# Shaping a minibinder against a UPF0102 protein

A tryptophan on one of the target's helices was the most distinctive residue of this site, lying beside a strand that offered backbone hydrogen bonds to a partner. The target was the UPF0102 protein SAMN02745206_00389 from Syntrophobacteraceae, and the partner was a 94-residue minibinder.

Target sequence: MIKFPSGALTMAPRPLESDEDFNLPGRRGRMADDRKKTGRESEAAAEDYLRRQGLRVLDRNVRCALGELDLVAQDGQQVVFVEVRSHRSRRWGRAQESVTFAKRKKIVQLALWYLKSRSLQGVSVRFDVVVVHWNEGRPDVSWIPNAFDADGAV

Starting design: MKKYKISEEALENFLEKMDEIAAKLPDVDKEDIFKALAETMDGEEGLGFMSELSYMPMVAENEDEDGNEILWVTIIDKKTGEVFTIEVPVEEVQ

The two are predicted to dock like this:
């Protein structure tokens, strides 16, 4: 692995929404897309919840061509790959905690690349789902340990 | 999704490390990796990377030992399994 020292620089112009975030003081208000805010807040709520359960967060938002891992955590000797789901309305507030077979396969494939990237050999792994339901701005977190196995089977 | 900015020094260091990696992995497209880093820094959700490559690029959000924000840019050679990682210091922008 190659690692090098660092400093700081503002890099790239923002895409479409950056104008609202940076160039318009006071314009932001509460007019932002609730789905985008809820998604970010749901991941933070899940992370806080898992930390309170004693898990150590290793990485967040791992991205590559195969997809993304929302959270990677450690529970004792196990590496835990966590998919975060969030719901805001009663139409989606049903306990639909399942992750599709296609999504589970992508998560497992990305987890294998992640483990290789970290030179993690012989580790026990687990795939969890965390469901965050927003009720009047308050997160109700449901943690589903071992939601599926390494073969993607539920 | 968090948004980030990068120092000129960190960017120059990233580009230097990418040149070193590209010398070892000639199939690596430095512009694609730079674009992936920039998209991540802009808080973009979703997949953004090509699956047909001879290598696997990954970007992850992390913290250094002092709690400072970093992005881990990782390139895995699919043929040999060799792993290259660049730690990119960043600052959250909100």

All structures and changes in binding were computed, with none measured in the laboratory.

At the start, the binder's second strand paired with the target's backbone at Arg60 and Arg63, while its third strand lay against the helix bearing target Trp113. Each candidate was made from the working design, meaning the best binder up to that point.

## 1. Isoleucine in place of Val59

Val59, on the binder's second strand, formed a backbone hydrogen bond with target Arg63. The predicted interaction between the target and the isoleucine variant benefited greatly, and this became the working design.

Ile59 kept the bond, while the binder shifted and its Glu44 lost a backbone hydrogen bond to Arg63. A larger hydrophobic side chain may have seated the strand better, though the contacts did not explain so large a gain.

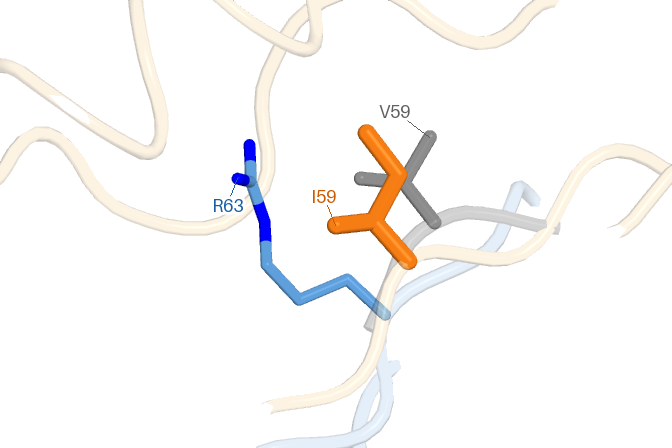
Isoleucine (orange) in place of binder Val59 (gray), with target Arg63 (blue). These views use one predicted model apiece and draw its polar contacts as dashes; some don't hold up in repeat predictions, and the text doesn't count them.

## 2. Phenylalanine in place of Glu39, aspartate in place of Asn62

Binder Glu39 had no lasting target contact, whereas Asn62 hydrogen-bonded to target Asp59 and the backbone of target Leu58. For the binder carrying both mutations, the modelled association was strongly disfavored relative to the working design.

No reliable placement emerged. Aspartate lacks asparagine's hydrogen-bond donor and might have been repelled by target Asp59, but the phenylalanine could also have contributed.

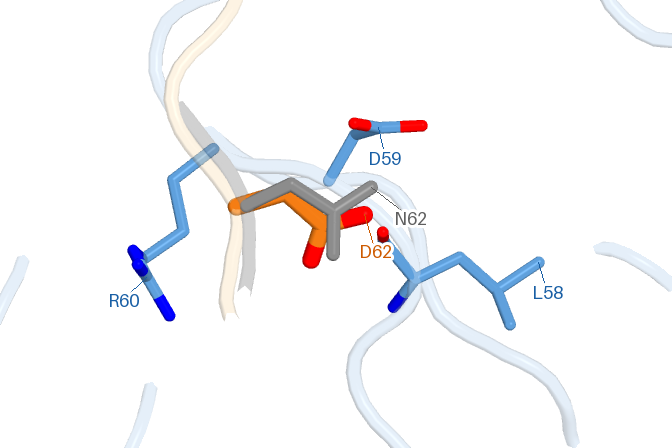
Aspartate in place of Asn62, overlaid on the earlier design's pose, with target Leu58, Asp59 and Arg60.

## 3. Lysine in place of Glu8, asparagine in place of Pro57

Glu8, in the binder's first helix, made no steady contact, and Pro57, on the second strand, grazed target Arg63, Cys64 and Ala65. When assessed, this candidate was predicted to underperform the working design by a wide margin.

The complex could not be modelled with confidence. Proline restricts the backbone, so its removal may have loosened the pairing strand, although that effect was not separated from the charge reversal at position 8.

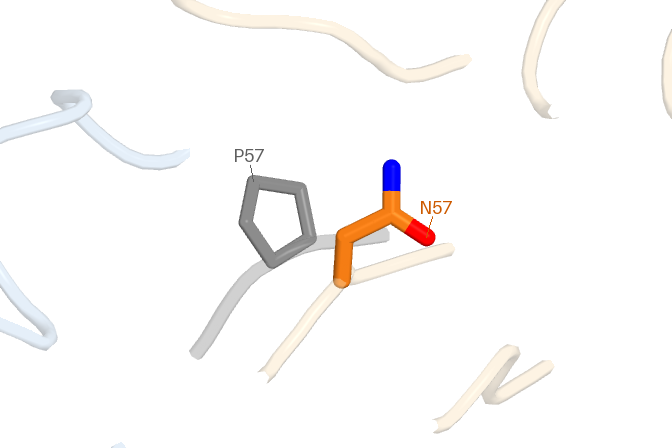
Asparagine in place of Pro57, with no target residue near enough to draw.

## 4. Phenylalanine in place of Gly48, histidine in place of Met58

Gly48 sat in a binder loop without a regular partner, while Met58 nestled against target Cys64, Trp113 and Tyr114. The computed outcome for engagement of the target was a large loss.

The binder adopted a different pose, with Phe48 against target Lys105 and Gln109, and His58 against target Leu112. A polar ring may have suited methionine's hydrophobic niche poorly, or phenylalanine may have reshaped the loop.

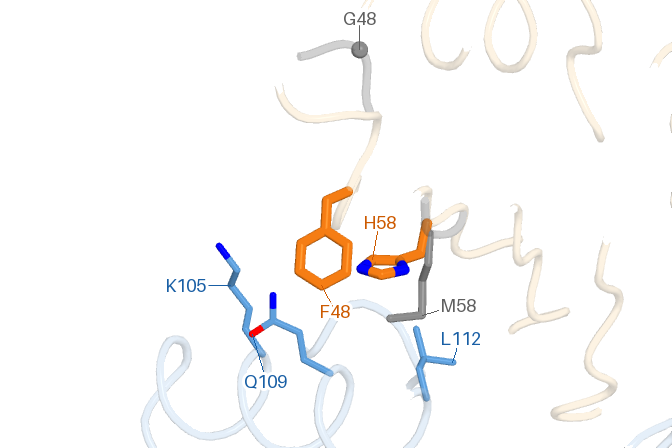
Histidine in place of Met58 and phenylalanine in place of Gly48, with the old binder overlaid on the new pose beside target Lys105, Gln109 and Leu112.

## 5. Isoleucine in place of Trp72

Trp72, on the binder's third strand, rested against target Arg118. The modelled interaction with the isoleucine variant benefited, and the mutation joined Ile59 in the working design.

Ile72 still lay against Arg118, in a shifted pose. Isoleucine favors strands and is less bulky than tryptophan, which may have let the sheet settle more comfortably against the target.

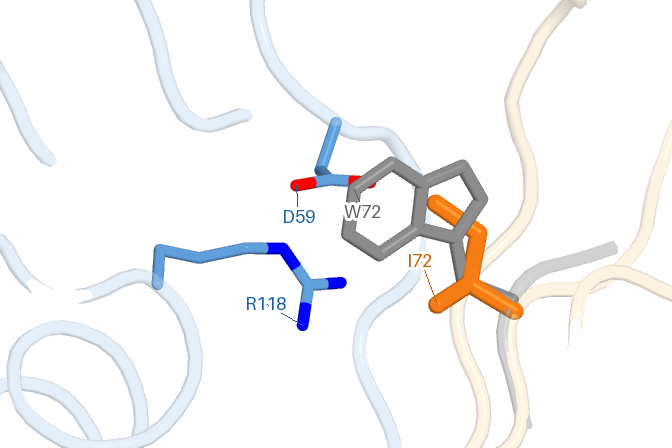
Isoleucine in place of Trp72, with target Asp59 and Arg118.

## 6. Methionine in place of Ile59

Binder Ile59 paired through its backbone with target Arg63. With methionine there, the predicted association was on par with the working design, so isoleucine stayed.

Met59 made the same bond. Both residues are hydrophobic and larger than valine, suggesting that size mattered here more than exact shape.

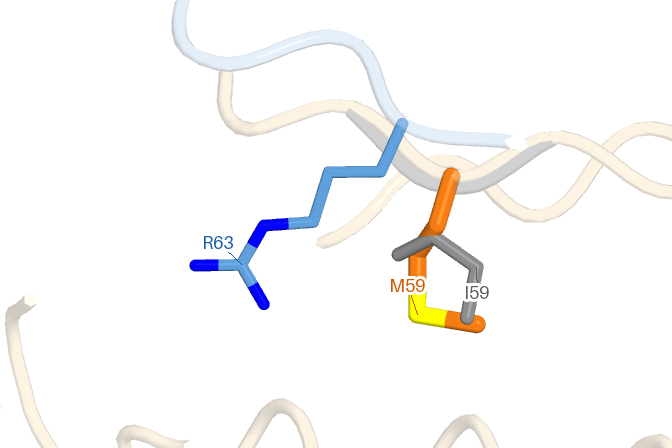
Methionine in place of Ile59, with the old binder overlaid on the new pose beside target Arg63.

## 7. Isoleucine in place of Met50

Met50, in a binder loop, only brushed target Ala65. The isoleucine candidate was predicted to perform like the working design and was set aside.

Ile50 had no persistent contact, and a shift in pose moved binder Glu45 away from the like charge of target Glu68. Either these changes offset each other or, perhaps, neither mattered much.

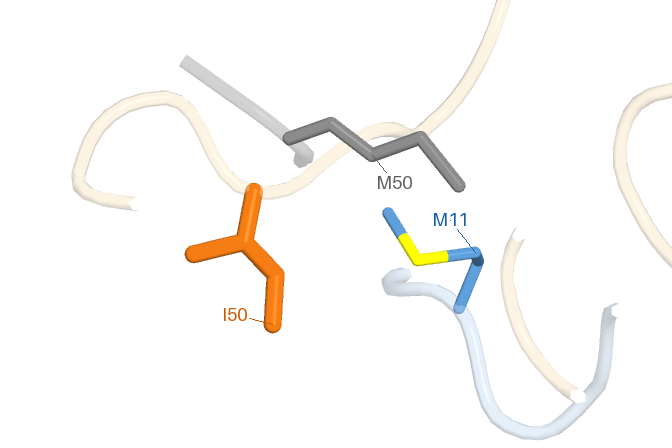
Isoleucine in place of Met50, with the old binder overlaid on the new pose beside target Met11.

## 8. Leucine in place of Ser51

The next loop residue, Ser51, also made glancing contact with target Ala65. The expected outcome of leucine for engagement of the target was a loss.

Leu51 pressed more fully against Ala65, but binder Val83 parted from target Lys116. The loop may have preferred a small polar residue, so that the extra packing came at a greater cost.

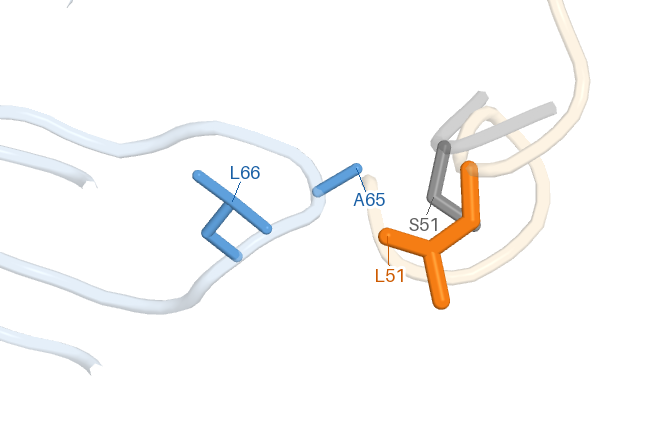
Leucine in place of Ser51, with target Ala65 and Leu66.

## 9. Tyrosine in place of Met58

In the working design, Met58 leaned on target Trp113 and Tyr114. The predicted interaction between the target and the tyrosine variant suffered severely.

No trustworthy pose was found, and this time the loss belonged to position 58 alone. Methionine can bend to fit between aromatic neighbors, where a rigid ring with a polar tip probably could not.

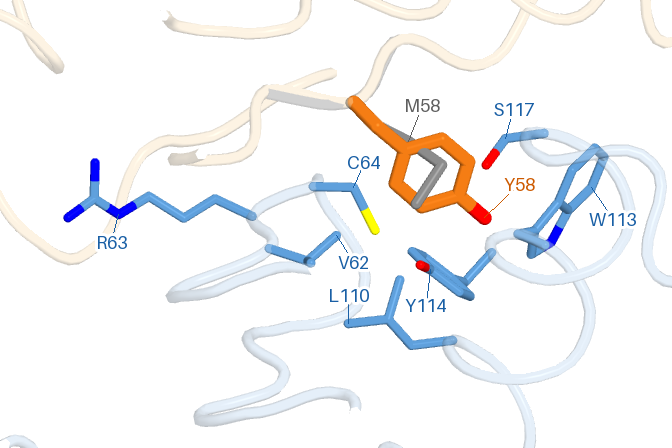
Tyrosine in place of Met58, overlaid on the earlier design's pose among target residues including Val62, Cys64, Trp113 and Tyr114.

## 10. Glycine in place of Glu45, asparagine in place of Thr74

Binder Glu45 lay near the similarly charged target Glu68, while Thr74 touched target Ser117 and hydrogen-bonded to target Arg118. For the binder carrying both mutations, the computed association was level with the working design, and neither was kept.

Gly45 skimmed Glu68, and Asn74 held on to Ser117 without the bond to Arg118. Binder Thr40 gained contact with target Arg63, while Val83 left target Lys116. Reduced repulsion may have balanced the lost hydrogen bond.

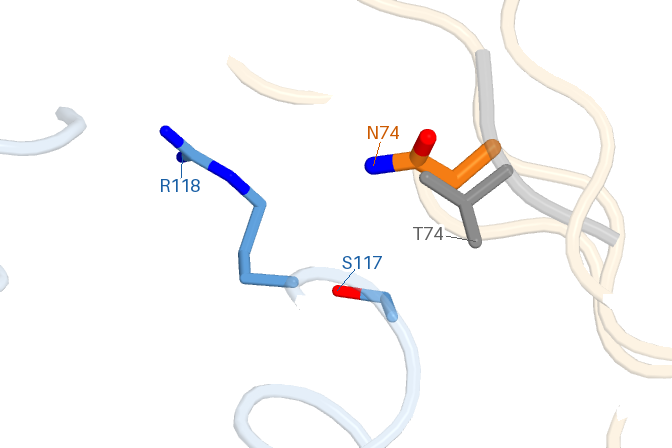
Asparagine in place of Thr74, with target Ser117 and Arg118.

## 11. Valine in place of Ile72

Binder Ile72 sat against target Arg118. On assessment, the valine candidate was predicted to match the working design, which retained isoleucine.

The shorter Val72 scarcely reached Arg118. Close packing on that arginine therefore seemed dispensable, consistent with the earlier gain having come from shedding tryptophan's bulk.

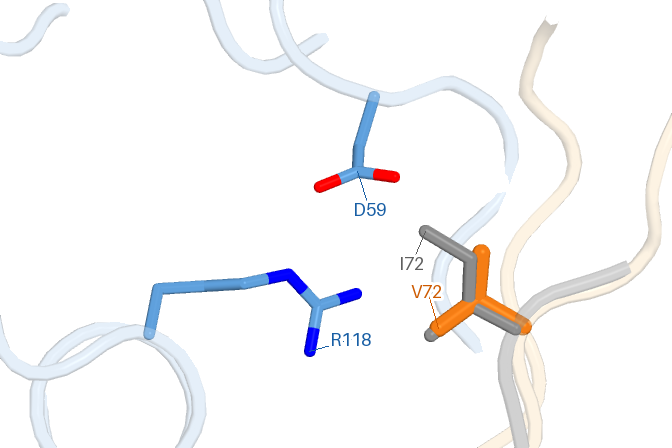
Valine in place of Ile72, with target Asp59 and Arg118.

## 12. Arginine in place of Pro57

Binder Pro57 made only light contact with target Arg63 and Cys64. The modelled outcome of arginine was a large loss of engagement.

The binder could not be placed reliably. Repulsion from target Arg63 was possible, but both candidates lacking this proline fared badly, which pointed toward a role in shaping the backbone.

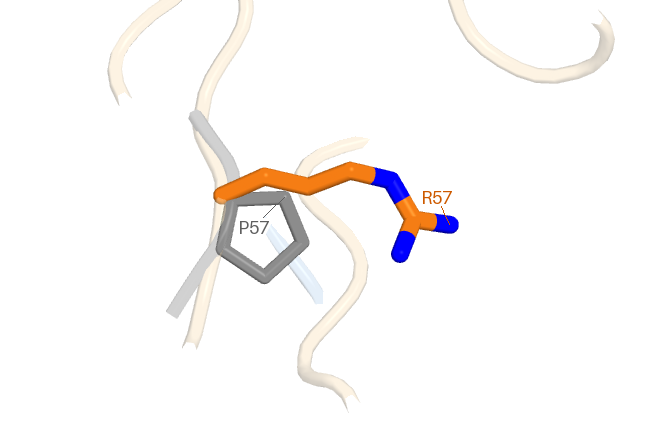
Arginine in place of Pro57, overlaid on the earlier design's pose, with no target residue near enough to draw.

## 13. Alanine in place of Glu45, isoleucine in place of Leu47

In the binder's loop, Glu45 was close to target Glu68, and Leu47 lay against target Arg63 and Cys64. The predicted interaction was essentially unaffected by the pair, and the working design stood.

As the pose shifted, Ala45 grazed Arg63 and Glu68, while Ile47 had no steady partner. Binder Glu63 gained a salt bridge to target Arg60, and Val83 lost target Lys116. Better electrostatics may have compensated for poorer packing.

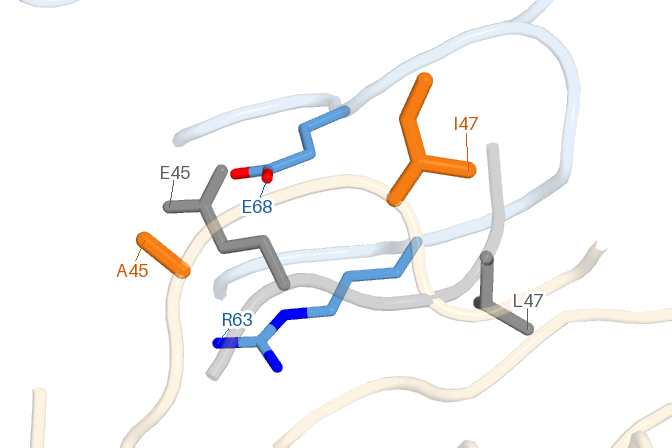
Isoleucine in place of Leu47 and alanine in place of Glu45, with the old binder overlaid on the new pose beside target Arg63 and Glu68.

## 14. Leucine in place of Val83

Val83, on the binder's fourth strand, contacted target Lys116 and Ser117. For the binder carrying leucine, the expected association was on par with the working design, so valine remained.

Leu83 kept both partners. A shift brought binder Met1 onto target Asn61 and Met58 onto target Val62, illustrating that added contacts need not improve a prediction.

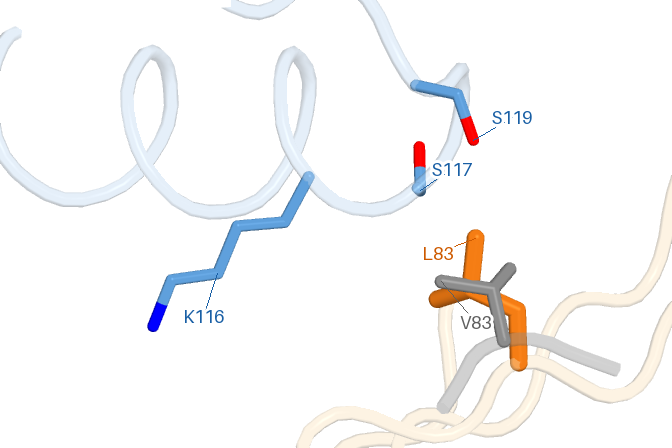
Leucine in place of Val83, with target Lys116, Ser117 and Ser119.

## 15. Leucine in place of Glu39, threonine in place of Ile72

Glu39, in the binder's second helix, had no stable target contact, and Ile72 rested on target Arg118. This candidate was predicted to outperform the working design, and both mutations were carried forward.

Leu39 also lacked a steady partner, while Thr72 lightly touched target Asp59 and Arg118. The binder shifted, bringing its Ile6, Phe14 and Thr40 against target Met11, Phe4 and Arg63, respectively. Its Glu45 moved away from target Glu68, and Val83 from target Lys116. The gain may have come from this resettling, but neither mutation could be credited alone.

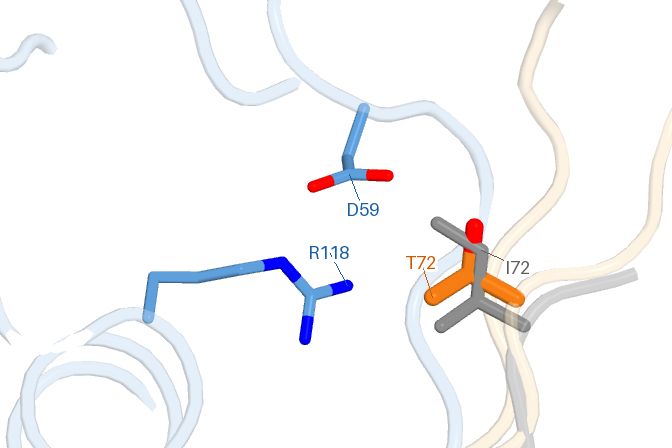
Threonine in place of Ile72, with the old binder overlaid on the new pose beside target Asp59 and Arg118.

## 16. Tyrosine in place of Val93

Val93, near the binder's C terminus, just reached target Thr10. The computed outcome of tyrosine for engagement was no appreciable change, and it was not adopted.

Tyr93 found no lasting contact, and binder Ile6 slipped off target Met11 as the pose moved. This end of the chain probably contributed little.

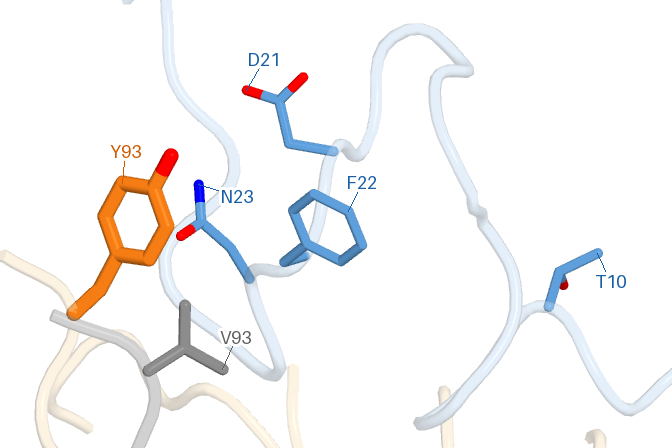
Tyrosine in place of Val93, with target Thr10, Asp21, Phe22 and Asn23.

## 17. Tryptophan in place of Met58

Binder Met58 now sat among target Val62, Cys64, Trp113 and Tyr114. The predicted interaction with the tryptophan variant suffered heavily, and methionine stayed.

No dependable pose emerged. Histidine, tyrosine and tryptophan had all accompanied large losses here, suggesting that the niche suited a slender, flexible chain better than a ring.

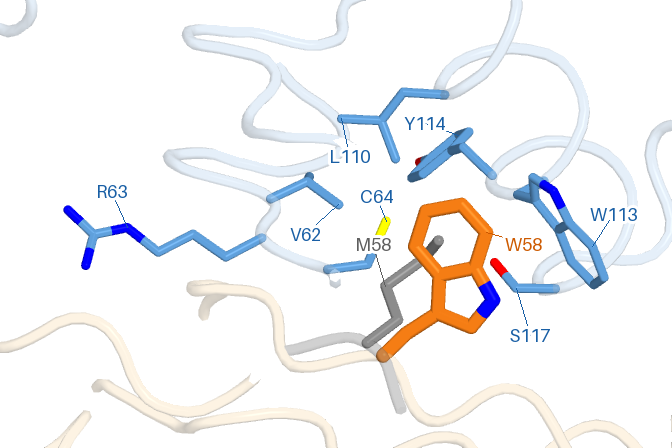
Tryptophan in place of Met58, overlaid on the earlier design's pose among target residues including Val62, Cys64, Trp113 and Tyr114.

## The resulting design

Candidate 15 was the best overall, with far better predicted binding than the start and a confidently modelled interface. It carried leucine in place of Glu39, isoleucine in place of Val59 and threonine in place of Trp72.

Final design: MKKYKISEEALENFLEKMDEIAAKLPDVDKEDIFKALALTMDGEEGLGFMSELSYMPMIAENEDEDGNEILTVTIIDKKTGEVFTIEVPVEEVQ

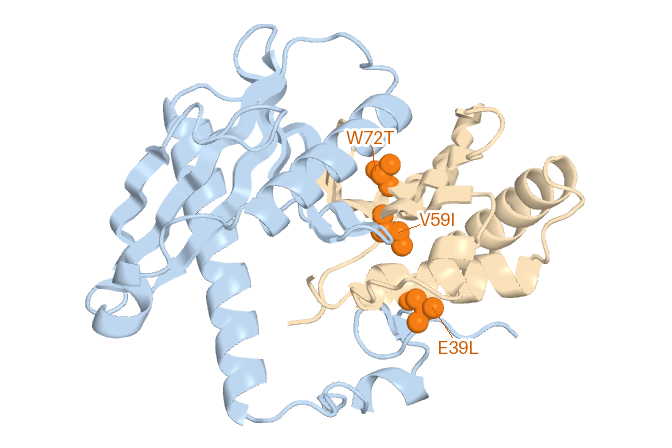
The whole final complex, with the target pale blue, the binder pale orange and the side chains that differ from the start as orange spheres.

## What this target wanted from a binder

The predictions favored an interface built on the binder's second strand, with Ile59 and Glu61 pairing to the backbone of target Arg63 and Arg60. Isoleucine or methionine served better than valine at position 59. Flexible, hydrophobic Met58 fitted among target Val62, Cys64, Trp113 and Tyr114, and binder Met56 added packing on target Cys64, Leu66 and Trp113. Binder Pro57 appeared to shape the strand, while the neutral amide of Asn62 suited target Leu58 and Asp59.

Against the target's helix, binder Thr74, Ile76 and Val83 supplied compact side chains. Position 72 did better with a smaller, beta-branched residue than with tryptophan, and best as threonine accompanied by Leu39.

The predictions argued against aromatic rings at binder position 58, replacement of Pro57 and leucine at position 51. More tentatively, since it was tried only alongside another mutation, they also disfavored a negative charge at position 62, facing target Asp59.